# Mutating a minibinder against a Bacteroidota mobilization protein

The target was a mobilization protein from Bacteroidota, or possibly one domain of it.

Target sequence: MMKKQKIEFRVTSLDKAIIEKKAEHSGLSVSEYIRRSALNQKIDYKLTEKELEIYKDLHRYRRNFVLISNMFKIKDPDLVRSIRQTIEEIQEHLKKLQ

Starting binder sequence: SEAEEGLENLREIIAELAEEAGVSPEELIEEVREELGLEGSTNPLAELAVYMAVILELIEEYGVDFEEVADEIPEYMVEVVESLMQ

Backbone model:
Amino acid sequence: MMKKQKIEFRVTSLDKAIIEKKAEHSGLSVSEYIRRSALNQKIDYKLTEKELEIYKDLHRYRRNFVLISNMFKIKDPDLVRSIRQTIEEIQEHLKKLQ
Amino acid sequence: SEAEEGLENLREIIAELAEEAGVSPEELIEEVREELGLEGSTNPLAELAVYMAVILELIEEYGVDFEEVADEIPEYMVEVVESLMQ
């Protein structure tokens, strides 16, 4: 059926801030974080879907810059195109953050 | 931060190459920022994209000799991205 029972308690301002930070790092609501902690259920720190996508984009840019570095050394004729393509990817990334 | 240091180092390279080309680095940077539609962005990736495009223009349109900084340019680009991944 549904969870309709409530548990209510008071915390200090400091404890509230700490609990909110830990819930955020776990990708959970505060209520769900507290429930799992109290029931000794596993809590994994995970990136959100958006944070994971951002992290993947940054890894791709880093790899592209390694390739560009080699192109600088040998003055590869594709250097200009590779730089231009990476600029476009960054512009698309920035649009997703808006 | 490391992202700010990488961007400052790229800015110094741009200033050096722009002086060789006889153009104002400040004016070229702002022109490119406008062309990319990145005015008002405070994201370090936006500044990186602007600086990459400025360097590209200096190489393509002005034909500057970048041999002495060829290793440094991508090194600083990596530094900016790595700082953002931390």

All structures and changes in binding described here were computed, not measured.

## 1. M to R at position 52

Binder M52, in helix 3, lay against target F65, I83, T86 and I87. Introduced into the starting design, M to R at position 52 produced a large loss in predicted binding. The variant could not be placed reliably on the target, probably because burying a charge among mostly nonpolar side chains is costly. The starting sequence remained the working design.

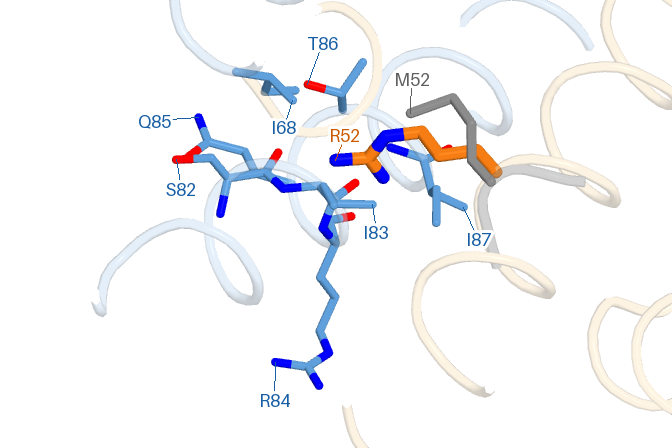
M to R at position 52, overlaid on the earlier pose, with the old side chain gray, the new one orange and target residues including I83, T86 and I87 blue. Each close-up shows one of several predicted models, with close polar atoms joined by dashes; the text follows the consensus of the predictions, so the two can differ.

## 2. L to I at position 56

One turn along helix 3, binder L56 touched target V80, I83 and R84. Under L to I at position 56, predicted affinity went up. Isoleucine met the same partners, so the contacts alone did not explain the gain, although a side chain with a shorter reach may have fitted more easily. The mutation entered the working design.

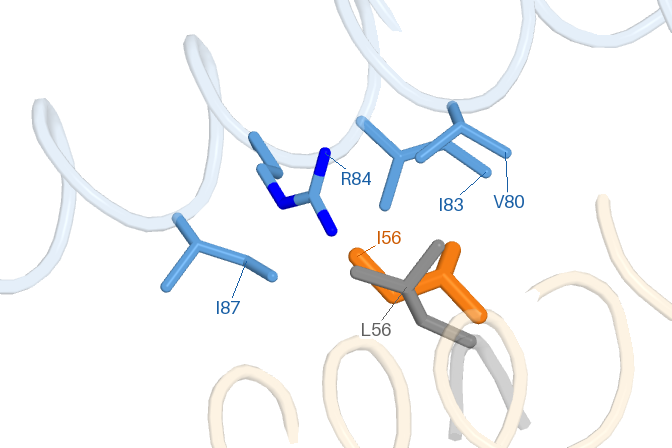
L to I at position 56, with target V80, I83, R84 and I87.

## 3. L to Y at position 48

Binder L48, also in helix 3, rested on the ring of target F65. The verdict on L to Y at position 48 was likely much worse binding. No dependable bound structure emerged, which suggested that a large, rigid ring with a polar tip did not fit there. L48 was retained.

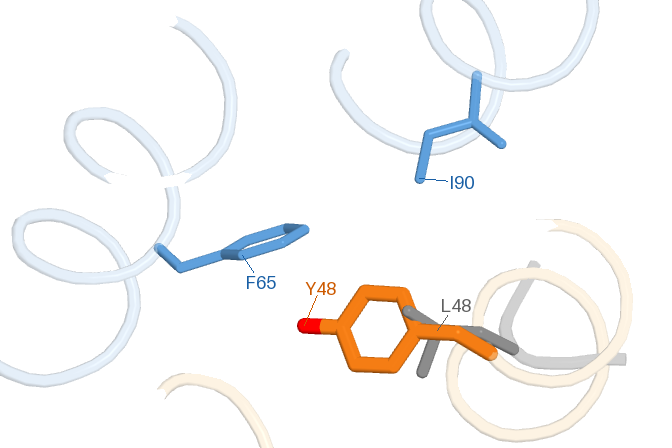
L to Y at position 48, beside target F65 and I90.

## 4. A to G at position 53

Binder A53, in helix 3, only grazed target I87. Given A to G at position 53, predicted binding rose. Glycine remained at the fringe of target I87, while binder I59 gained contact with target V80. Binder F66 parted from target L79, and binder M85 lost its backbone hydrogen bond to target K21. Glycine usually destabilizes a helix, but removing the methyl group may have let this one settle better against the target. G53 was carried forward.

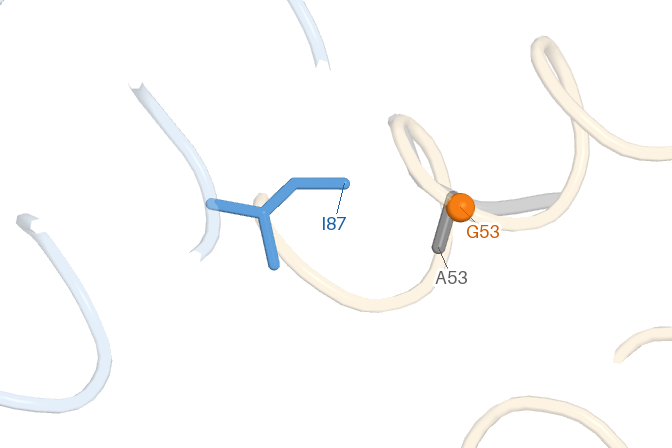
A to G at position 53, near target I87.

## 5. Mutations at positions 48, 49, 66 and 86

This variant combined L to M at position 48, A to F at position 49, F to L at position 66 and Q to P at position 86. Binder L48, A49 and F66 had touched target F65, I90 and F72, respectively, while the terminal Q86 had no consistent partner.

In predicted binding, the set made the binder far inferior to the working design. The modelled complex was too uncertain to assign contacts. Crowding of target I90 by the new phenylalanine was plausible, but no mutation could be blamed individually. None was kept.

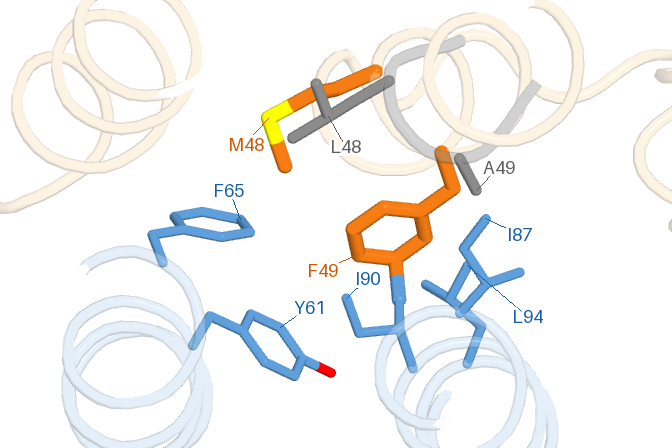
A to F at position 49 and L to M at position 48, with target Y61, F65, I87, I90 and L94.

## 6. Mutations at positions 36, 49, 52 and 77

Here L to I at position 36 accompanied A to E at position 49, M to I at position 52 and M to Q at position 77. Binder L36 had touched target I87 and made a backbone hydrogen bond to target Q91. Binder A49, M52 and M77 together covered target F65, I83, T86, I87 and I90.

The variant was predicted to lose a great deal of affinity, and it had no credible bound arrangement. Placing glutamate and glutamine against a hydrophobic surface may have contributed, though the separate effects were unresolved. The working design was unchanged.

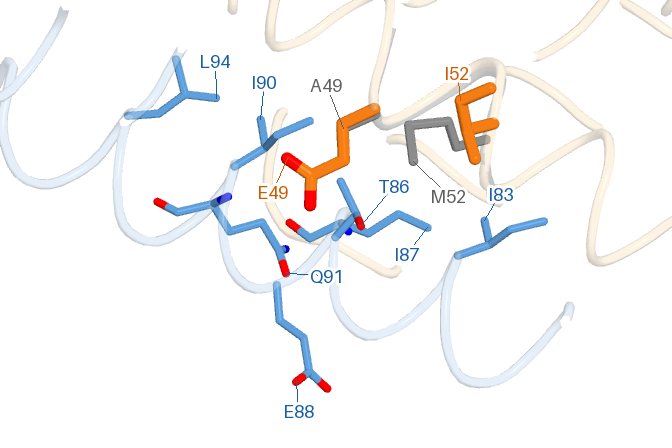
M to I at position 52 and A to E at position 49, overlaid on the earlier pose, with target residues including I83, T86, I87 and I90.

## 7. Mutations at positions 36, 56, 67 and 82

This variant joined L to Y at position 36, I to A at position 56, and E to D at positions 67 and 82. Binder L36 had contacted target I87 and Q91, and binder I56 had met target V80, I83 and R84. Binder E67 and E82 formed salt bridges with target K75 and R62, respectively.

Introduced into the working design, these mutations produced a gain in predicted binding. Both aspartates preserved the salt bridges. Binder Y36 kept target I87 without the hydrogen bond to Q91, and binder A56 touched only target R84. Elsewhere, binder E57 gained a salt bridge to target R84, and binder I59 and F66 reached target F72 and K75, respectively. A smaller residue at position 56 might have allowed this adjustment, but the gain could be credited only to the set. All four mutations were carried forward.

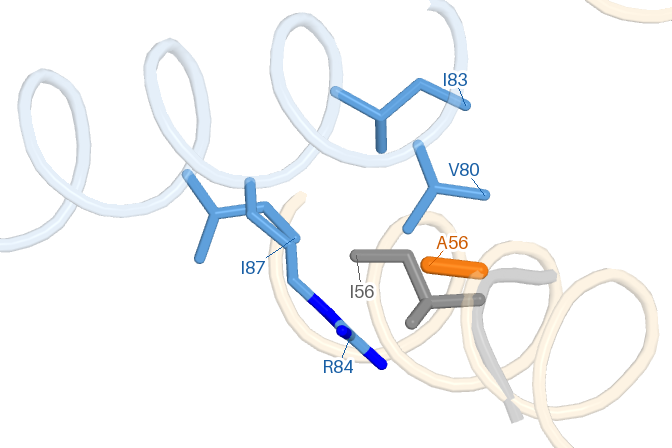
I to A at position 56, with target V80, I83, R84 and I87.

## 8. M to V at position 77

Binder M77, in helix 4, leaned on target F65. With M to V at position 77, computed affinity went down. Valine still touched that ring, and binder L45 gained target I90 and L94, but binder L48, M52 and A56 lost target F65, T86 and R84, respectively. The short, branched side chain apparently disturbed the seating of neighboring helix 3. M77 stayed.

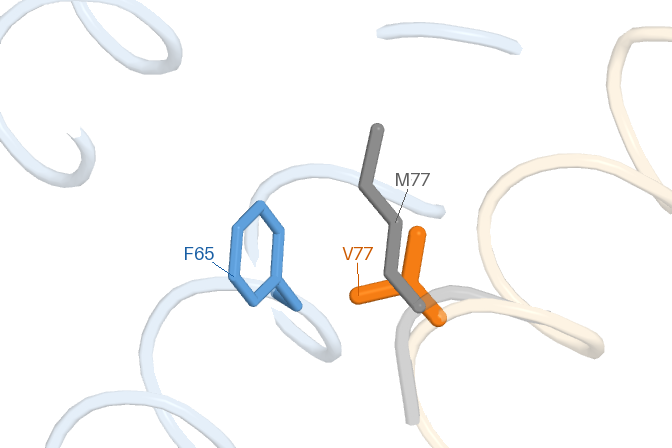
M to V at position 77, beside target F65.

## 9. F to V at position 66

From a loop, binder F66 contacted target F72, K75 and L79. For F to V at position 66, the prediction was essentially no change in binding. Valine kept only target F72, suggesting that the ring's other contacts added little. The working design retained F66.

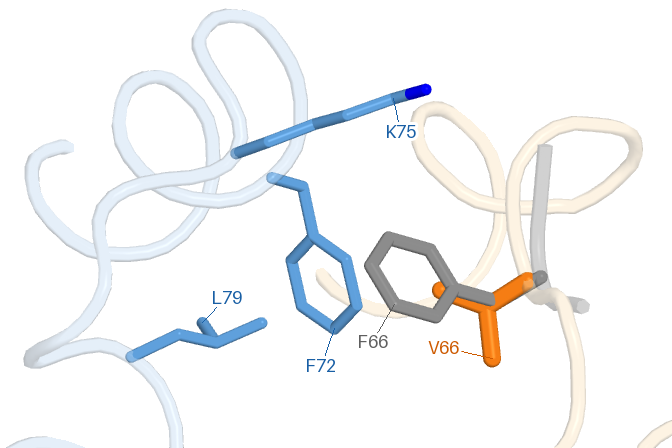
F to V at position 66, with target F72, K75 and L79.

## 10. L to I at position 48

Binder L48 sat against target F65. Given L to I at position 48, modelled binding dropped. Isoleucine merely brushed target F65 and I90, and the links from binder A56 to target R84 and binder M85 to target K21 disappeared. Because the two residues are isomers, shape was the likely cause: leucine seemed to reach the ring better than isoleucine without needing the room of tyrosine. L48 was kept.

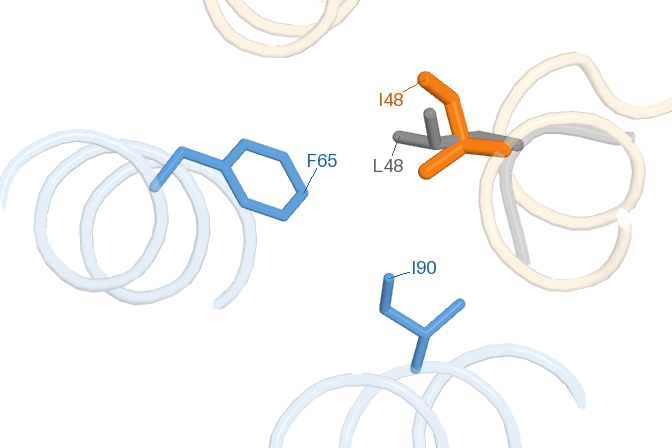
L to I at position 48, near target F65 and I90.

## 11. M to Y at position 77

The partner of binder M77 was target F65. In terms of expected binding, M to Y at position 77 made the binder inferior to the working design. Tyrosine touched target F65 and F72 and formed hydrogen bonds to the target backbone at F65 and S69, as well as to the S69 side chain. Binder L45 also gained target I90, but binder M52, A56 and I59 lost target T86, R84 and F72, respectively.

As with valine, disruption along helix 3 may have outweighed the gains. New hydrogen bonds can add little when they replace bonds to water. The mutation was discarded.

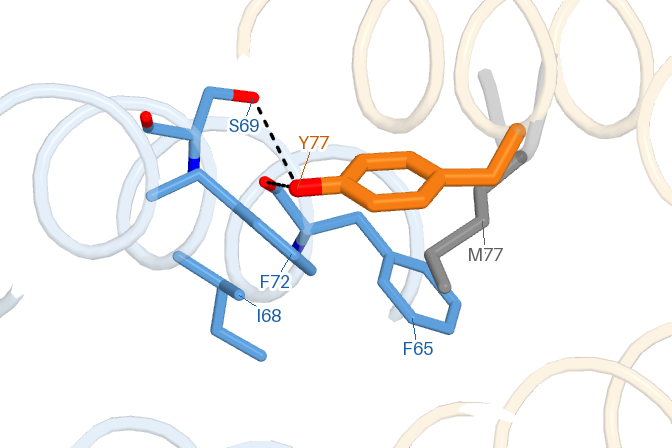
M to Y at position 77, with target F65, I68, S69 and F72.

## 12. M to V at position 52

Binder M52 spanned target F65, I83, T86 and I87. The variant with M to V at position 52 was predicted to lose affinity. Valine reached only target F65 and I87, and binder A56 lost target R84. Added contacts from binder L45 and M77 evidently did not compensate. Together with the arginine result, this suggested that the site needed both length and nonpolar character. M52 remained.

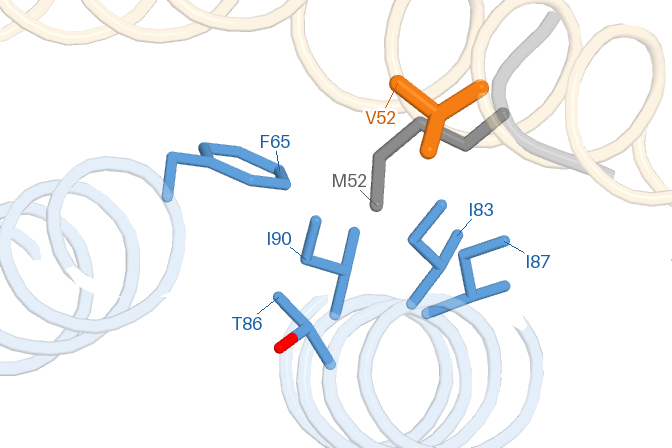
M to V at position 52, among target F65, I83, T86, I87 and I90.

## 13. A to Y at position 56

Binder A56 touched target R84. Under A to Y at position 56, predicted affinity went down. Tyrosine added contact with target V80, but binder E57 and E60 both lost their salt bridges to target R84. The ring probably displaced the arginine from its acidic partners, consistent with the earlier signs that this position suited a shorter reach. A56 was retained.

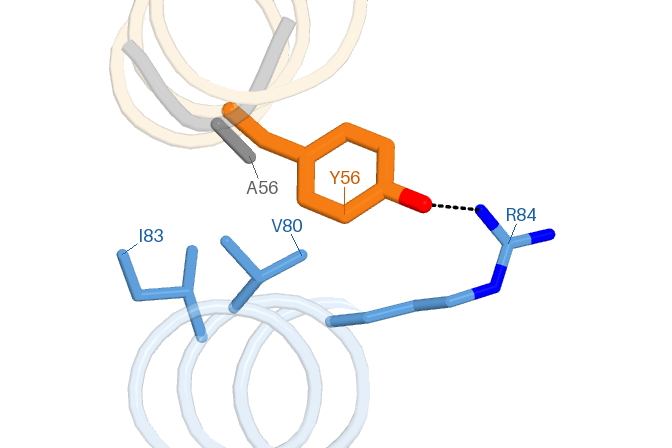
A to Y at position 56, with target V80, I83 and R84.

## 14. V to Y at position 81

Binder V81, in helix 4, nestled among target L58, R62 and F65. In short, V to Y at position 81 meant worse predicted binding. Tyrosine exchanged target R62 for Y61, while binder V78 and A56 lost target R62 and R84, respectively. The ring may have been too large for the space valine occupied, and it was not adopted.

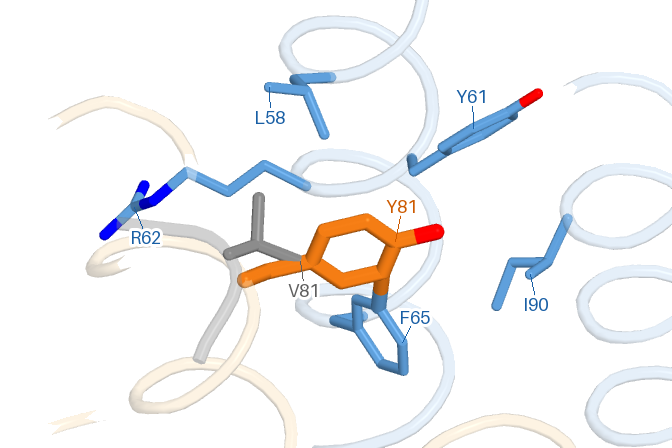
V to Y at position 81, among target L58, Y61, R62, F65 and I90.

## 15. N to F at position 43

Binder N43, in a loop, lay against target L94. Given N to F at position 43, computed binding dropped. Phenylalanine kept the same partner. Binder Y36 and L45 gained links to target Q91 and I90, whereas binder A56, A70 and M85 lost theirs to target R84, F72 and K21, respectively. These scattered changes gave no clear explanation, although asparagine often supports loop shapes that phenylalanine cannot. N43 stayed.

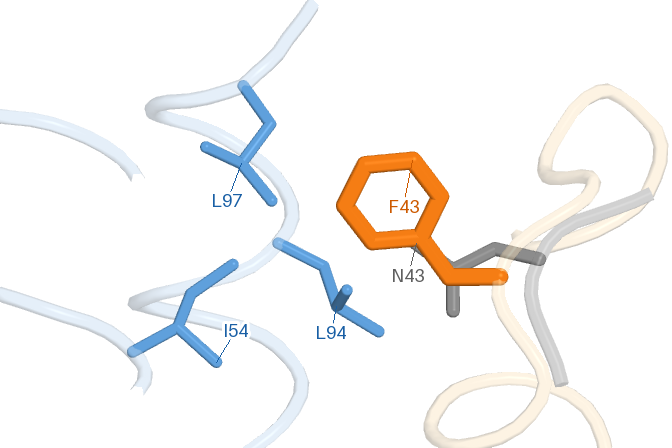
N to F at position 43, near target I54, L94 and L97.

## 16. Y to L at position 36

Binder Y36, in helix 2, rested on target I87, and Y to L at position 36 restored the starting residue. In predicted binding, this left the binder on par with the working design. Leucine kept target I87 and recovered the backbone hydrogen bond to target Q91, while binder F66 lost target L79. The gain in variant 7 therefore probably came from among its other mutations. Y36 was kept.

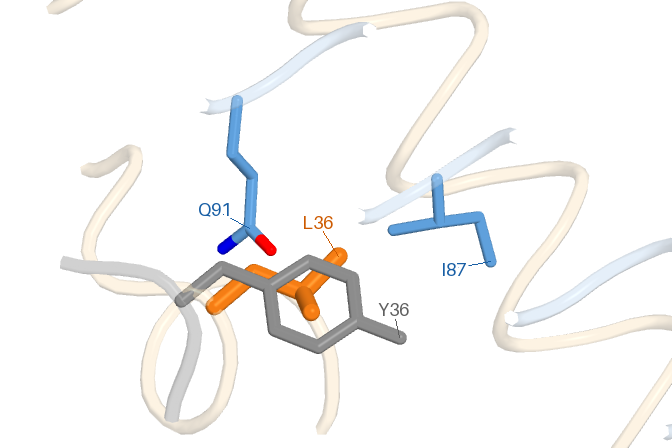
Y to L at position 36, with target I87 and Q91.

## The final design

The best design overall was variant 7, which was predicted to bind far better than the start. It differed from the starting binder by Y36, G53, A56, D67 and D82.

Final binder sequence: SEAEEGLENLREIIAELAEEAGVSPEELIEEVREEYGLEGSTNPLAELAVYMGVIAELIEEYGVDFDEVADEIPEYMVEVVDSLMQ

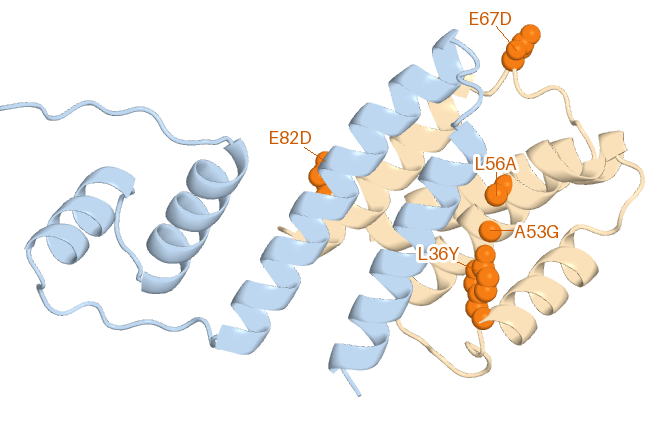
The final complex, with the target pale blue, the binder pale orange and side chains that differ from the start as orange spheres.

## What this target wants from a binder

The predictions favored a closely fitted hydrophobic surface around target F65, I83, I87 and I90. On the binder, this meant leucine at position 48, long and flexible methionines at 52 and 77, and compact valine at 81. Alanine at 49 also belonged to this surface, though it was changed only in combinations.

Around that core, the predictions favored glycine at binder position 53 and modest bulk at 56. Acidic side chains at binder positions 57 and 60 paired with target R84, while those at 67 and 82 paired with target K75 and R62. Binder positions 36 and 66 were more tolerant, accepting leucine or tyrosine and phenylalanine or valine, respectively.

The binder substitutions to avoid, by prediction, were arginine at 52, β-branched residues at 48, 52 or 77, tyrosine at 48, 56, 77 or 81, and phenylalanine at 43. Extra local contacts did not improve modelled binding when they came at the expense of core packing or the salt bridges to target R84.